# Side-chain swaps in a nanobody against a bacterial metallopeptidase family protein

The target was a bacterial metallopeptidase family protein, possibly a single domain of it: MAATDFDQLVKRALKRIPAEFREIMQRENIAVVVLDWPDPQLVEEVLGDKTDLLYGLFTGIPLPDRQTQDMELPNIIHLFRGPLEQDFPAPGELEREVAITLFHEIGHFMGMDEETLEKRGYG

The starting nanobody, numbered sequentially rather than by an antibody scheme, was: QVQLVESGGGMVQPGGSLRLSCAASGFKFSPLRMSWVRRAPGKGPEWVSTIHLLSGITSYADSVKGRFTISRDNAKNTLYLQMNSLKPEDTALYYCTAISLVRSGGKVTNRLYWGQGTQVTVSS

All structures and binding effects described here came from computation, not from measurement.

Trial 1. With alanine in place of Ile57 in CDR2, the nanobody was predicted to bind far worse than its parent, the starting design. Ile57 had rested against the target's Val33 and Ile76, and the variant could not be placed reliably. Alanine was probably too short to cover these hydrophobic strand residues.

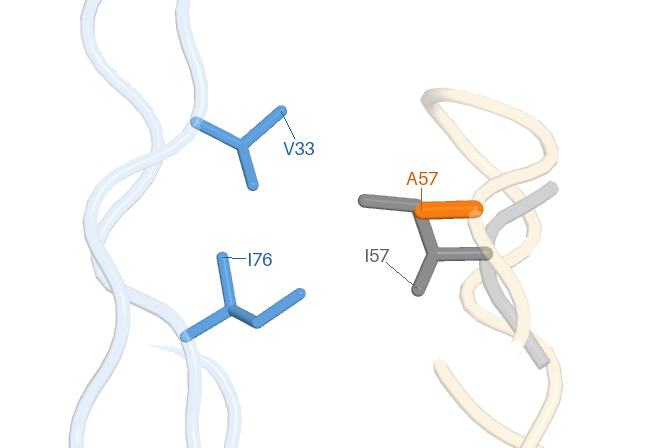
Alanine (orange) in place of Ile57 (gray), with the target's Val33 and Ile76 (blue). Each close-up shows one of several predicted models, with close polar atoms joined by dashes; the text follows the consensus of the predictions, so the two can differ.

Trial 2. Phenylalanine in place of His52 in CDR2 seemed to leave predicted affinity intact. Histidine had contacted the target's Ile76, while phenylalanine also reached Thr59, Pro74, Asn75 and His78. The broader contact brought no clear benefit, and the parent was retained.

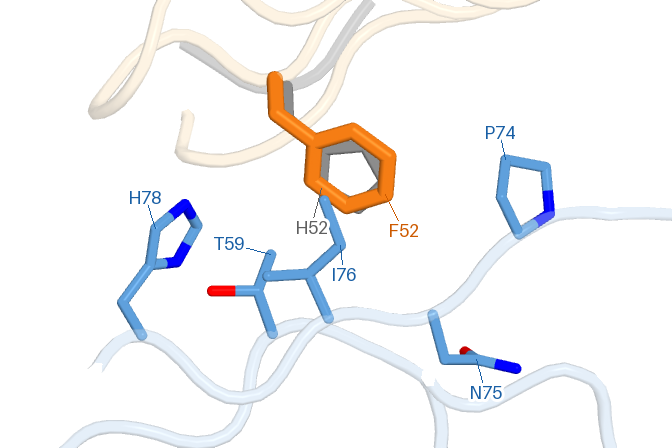
Phenylalanine in place of His52, with the target's Thr59, Pro74, Asn75, Ile76 and His78.

Trial 3. Glutamine in place of Asn110 in CDR3 made the modelled binder hold the target more tightly. Both amides hydrogen-bonded to the target backbone at Phe58 and Gly60, so the longer side chain may simply have reached the same partners with better geometry. This variant became the parent.

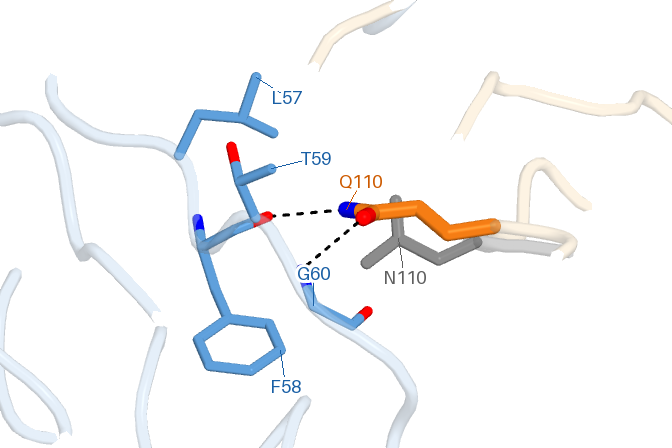
Glutamine in place of Asn110, with target residues Leu57 to Gly60.

Trial 4. A variant with isoleucine in place of Leu101 and leucine in place of Gln110, both in CDR3, was computed to bind far worse than the parent. No dependable complex emerged. Leu101 had lain against the target's Glu45, and Gln110 had made backbone hydrogen bonds that a leucine side chain cannot form. Their loss was a plausible cause, although neither swap was tested alone.

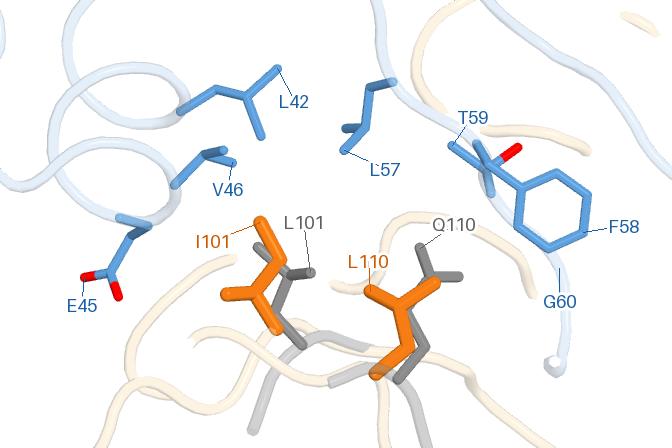
Isoleucine in place of Leu101 and leucine in place of Gln110, with the target's Glu45, Phe58 and Gly60.

Trial 5. Tyrosine in place of Phe29 in CDR1, with phenylalanine in place of Ser55 in CDR2, appeared to diminish predicted affinity greatly. In the parent, Phe29 met the target's Glu45 and Ser55 hydrogen-bonded to its His78. Phenylalanine lacks the hydroxyl for that bond, but the variant's placement was uncertain and either swap could have contributed.

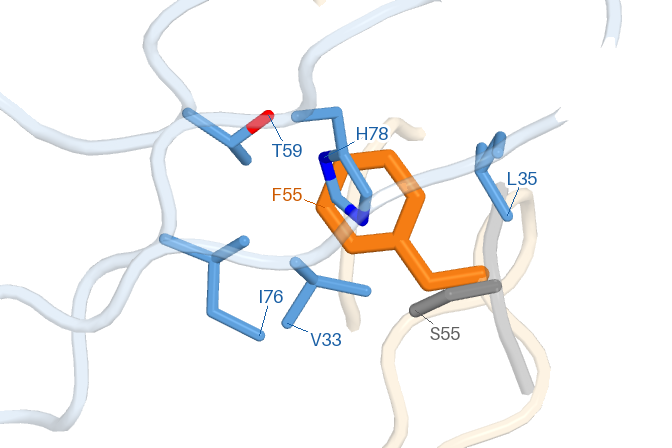
Phenylalanine in place of Ser55, overlaid on the parent's pose, with the target's Val33, Leu35 and His78.

Trial 6. Tryptophan in place of Ser55 made the modelled binder stick far less tightly. No credible binding arrangement was found. This single swap suggested that the position needed serine's hydrogen bond to the target's His78, its small size, or both.

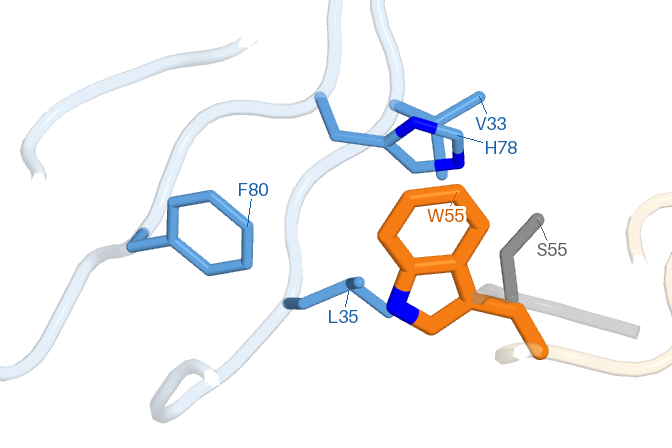
Tryptophan in place of Ser55, overlaid on the parent's pose, with the target's Val33, Leu35, His78 and Phe80.

Trial 7. With isoleucine in place of Pro31 in CDR1 and valine in place of Ile57, the nanobody was predicted to bind better than the parent. Neither residue at position 31 touched the target steadily, and valine preserved the contact with the target's Val33 and Ile76. Nearby, His52 gained contact with the target's Thr59, and Ser55 settled against its Leu35 and His78. CDR2 may have seated more closely, though neither swap could be credited alone. Both were carried forward.

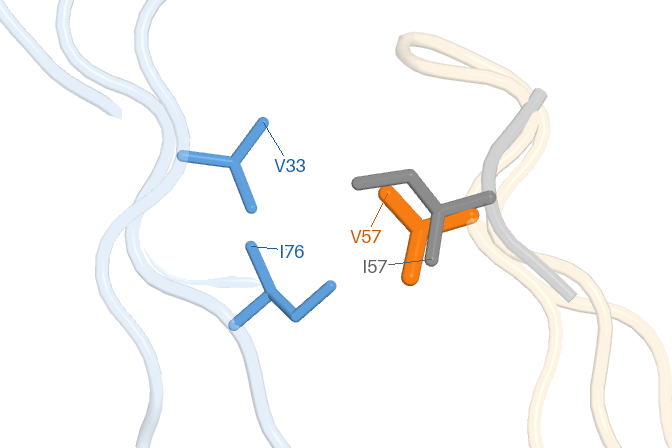
Valine in place of Ile57, with the target's Val33 and Ile76.

Trial 8. Lysine in place of Ser30 in CDR1, with tyrosine in place of Ser55, seemed to lower computed affinity sharply. Ser30 had hydrogen-bonded to the target's Glu45 through both backbone and side chain, and Ser55 to its His78. The variant gave no trustworthy complex, as with the other aromatic residues at position 55, but lysine's share in the result was unknown.

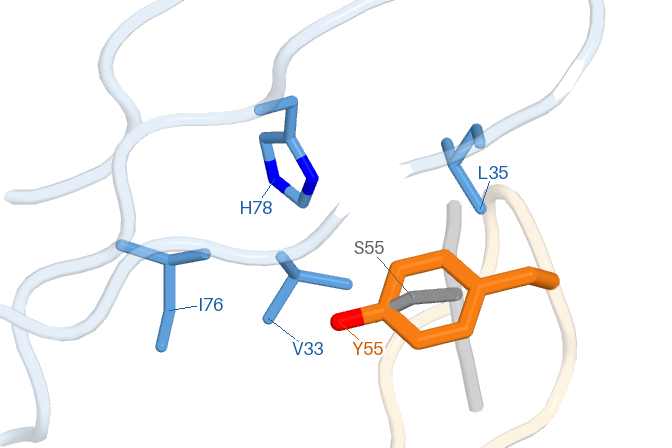
Tyrosine in place of Ser55, with the target's Val33, Leu35, Ile76 and His78.

Trial 9. Lysine in place of Arg103 in CDR3 left the modelled binder holding about as tightly as before. In this parent arginine only grazed the target's Glu45, and lysine likewise brushed Glu44 and Glu45. Keeping a positive charge at so marginal a contact apparently changed little, and the swap was not kept.

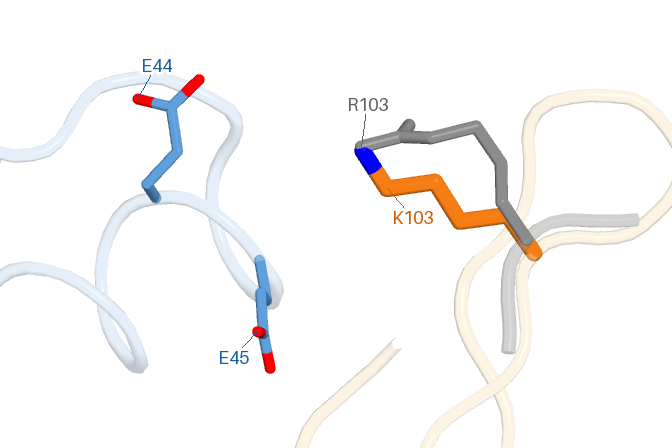
Lysine in place of Arg103, with the target's Glu44 and Glu45.

Trial 10. Next to the parent, a variant with glutamine in place of Arg33 in CDR1 and asparagine in place of Gln110 was predicted to bind far worse. Arg33 had lain along the target's Leu73 and hydrogen-bonded to the Pro74 backbone, whereas Gln33 bonded to the target's Thr59 and His78. Asn110 only skimmed target residues Phe58 to Gly60. The binder shifted, and Phe29 and Ser30 lost the target's Glu45. Reversing the swap of trial 3 probably contributed, but the two effects were not separated.

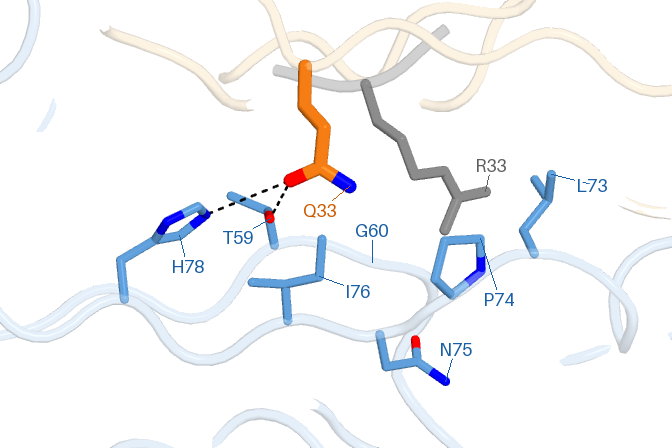
Glutamine in place of Arg33, with the target's Thr59, Leu73, Pro74 and His78.

Trial 11. Tyrosine in place of Leu54 in CDR2, with asparagine in place of Arg103, appeared to reduce predicted affinity severely. Leu54 had fitted against the target's Leu42 and His78, while Arg103 had made only a glancing contact. The variant could not be positioned with confidence. Tyrosine may have been too bulky, although the lost charge could also have mattered.

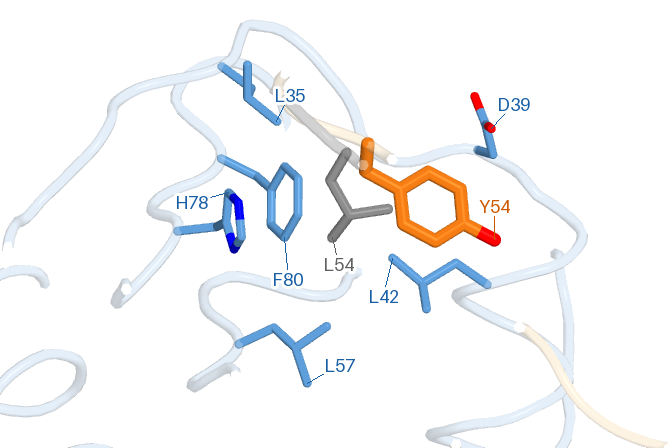
Tyrosine in place of Leu54, with the target's Leu35, Leu42, His78 and Phe80.

Trial 12. Threonine in place of Leu32 in CDR1 made the modelled binder stick less tightly. Leucine had rested on the target's Thr59, but threonine found no steady partner. The binder moved: Lys28 formed a salt bridge with the target's Glu45 and Ile31 met its Asp39 and Gln41, while Phe29 and Ser30 let go of Glu45. Leucine's longer, nonpolar side chain probably helped to hold CDR1 in position.

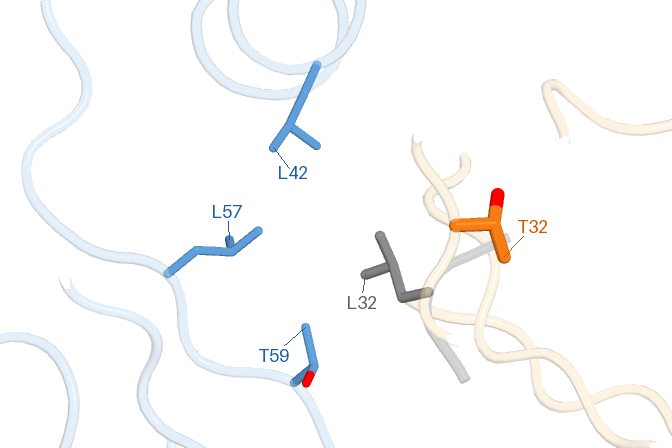
Threonine in place of Leu32, with the target's Leu42, Leu57 and Thr59.

Trial 13. With histidine in place of Phe29 and asparagine in place of Leu32, the nanobody was computed to bind worse than the parent. His29 still lay against the target's Glu45, but Asn32 made only faint contact with its Leu42, Leu57 and Thr59, and the binder's His52 also lost Thr59. This again suggested that a polar residue suited position 32 poorly, without excluding an effect of His29.

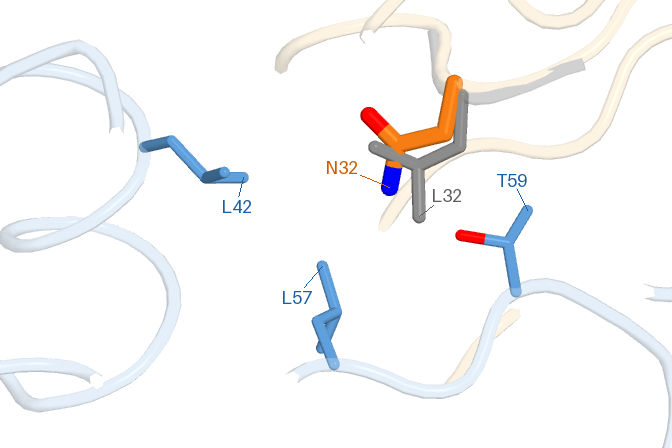
Asparagine in place of Leu32, with the target's Leu42, Leu57 and Thr59.

Trial 14. Glycine in place of Ser55, with valine in place of Leu101, seemed to weaken predicted affinity greatly. The complex was no longer well defined. Glycine removed the side chain that had engaged the target's Leu35 and His78, while Leu101 had only lightly touched its Leu42, Glu45 and Val46. Small size alone may not have sufficed at position 55, although valine's effect was not isolated.

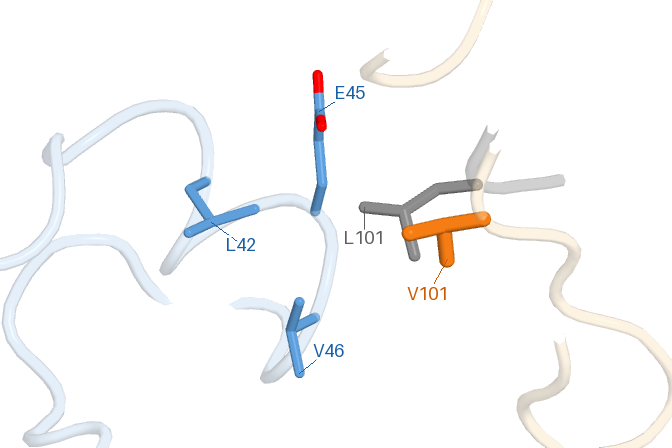
Valine in place of Leu101, overlaid on the parent's pose, with the target's Leu42, Glu45 and Val46.

Trial 15. Phenylalanine in place of His52, with isoleucine in place of Leu54, made the modelled binder grip the target more tightly. Phe52 gave up histidine's hydrogen bond to the target's Pro74 backbone but lay against Pro74 and Asn75 as well as Thr59 and Ile76. Ile54 kept the target's Leu42 and His78 and added Phe80. Phenylalanine had been neutral in trial 2, so the gain may have reflected isoleucine, the pairing or the changed parent. Both swaps were carried forward.

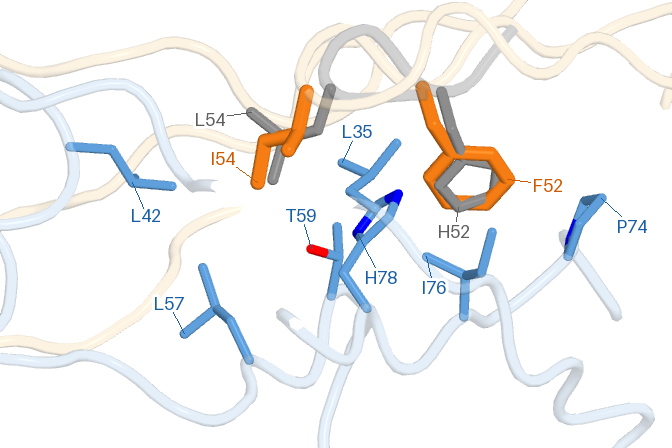
Phenylalanine in place of His52 and isoleucine in place of Leu54, with the target's Leu42, Thr59, Pro74, Ile76 and His78.

Trial 16. Next to the parent, the variant with tyrosine in place of Gln110 was predicted to bind worse. Tyrosine kept the hydrogen bond to the target's Phe58 backbone and leaned on Phe58 and Pro62, but lost the bond to Gly60. Added contacts elsewhere, with the target's His78 and Val46, apparently did not compensate.

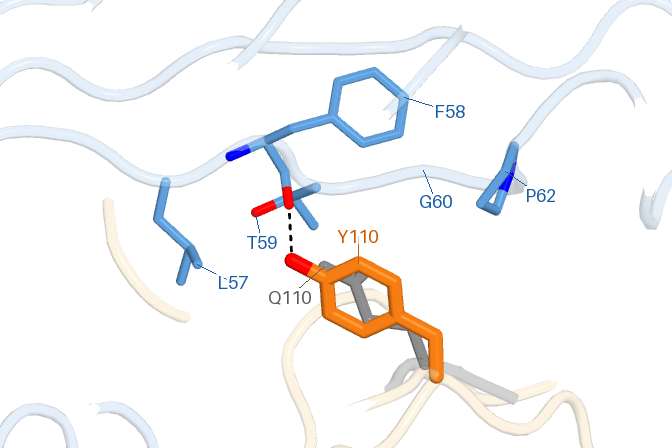
Tyrosine in place of Gln110, with the target's Phe58, Gly60 and Pro62.

Trial 17. Glycine in place of Arg33, with valine in place of Ile99 in CDR3, seemed to leave computed affinity intact. Arginine's contacts with the target's Leu73 and Pro74 gave way to a slight touch on Thr59. Valine scarcely reached the target's Ile61, where isoleucine had covered Gly60 and Ile61. Although Leu101 gained contact with the target's Val46, the contacts did not explain this tolerance. The parent was retained.

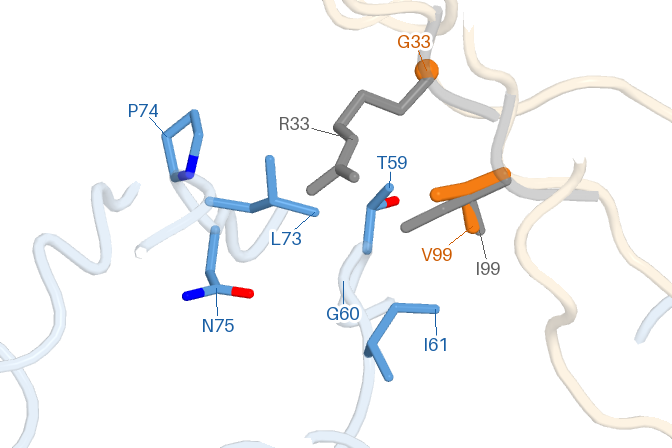
Glycine in place of Arg33 and valine in place of Ile99, with the target's Thr59, Gly60, Ile61, Leu73 and Pro74.

The best design overall came from trial 15: QVQLVESGGGMVQPGGSLRLSCAASGFKFSILRMSWVRRAPGKGPEWVSTIFLISGVTSYADSVKGRFTISRDNAKNTLYLQMNSLKPEDTALYYCTAISLVRSGGKVTQRLYWGQGTQVTVSS

It differed from the start by Ile31, Phe52, Ile54, Val57 and Gln110, and was predicted to bind far better, with a confidently modelled interface.

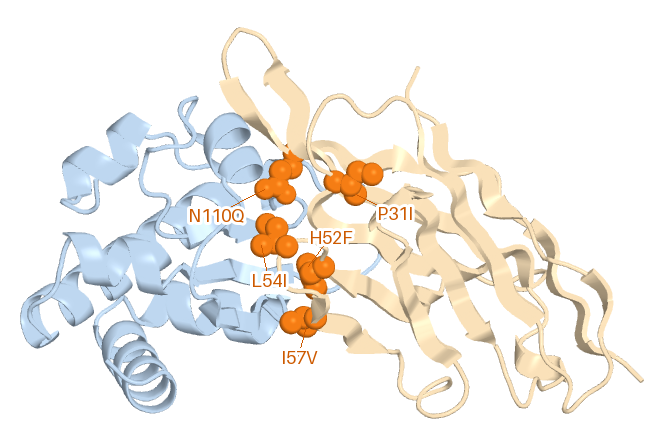
The final complex, with the target pale blue, the binder pale orange and the side chains that differ from the start as orange spheres.

Overall, the predictions favored a largely hydrophobic CDR2 fitted to the target's strands. This meant valine or isoleucine at position 57 against the target's Val33 and Ile76, Phe52 paired with Ile54, and a small serine at 55 hydrogen-bonded to the target's His78. In CDR3 they favored glutamine at 110, bridging the target backbone at Phe58 and Gly60. In CDR1 they favored leucine at 32 on the target's Thr59, with Phe29 and Ser30 holding its helix at Glu45. Framework residues Trp47 and Thr50 met the target's loop around Pro74 but were never varied, while lysine at 103 and the combination of Gly33 and Val99 were tolerated.

The predictions disfavored aromatic residues at position 55, alanine at 57, short polar residues at 32, and side chains at 110 that gave up a backbone hydrogen bond. Tyrosine at 54, glycine at 55 and beta-branched residues at 101 were also suspect, but were seen only in paired swaps. Additional contacts did not by themselves mean tighter predicted binding.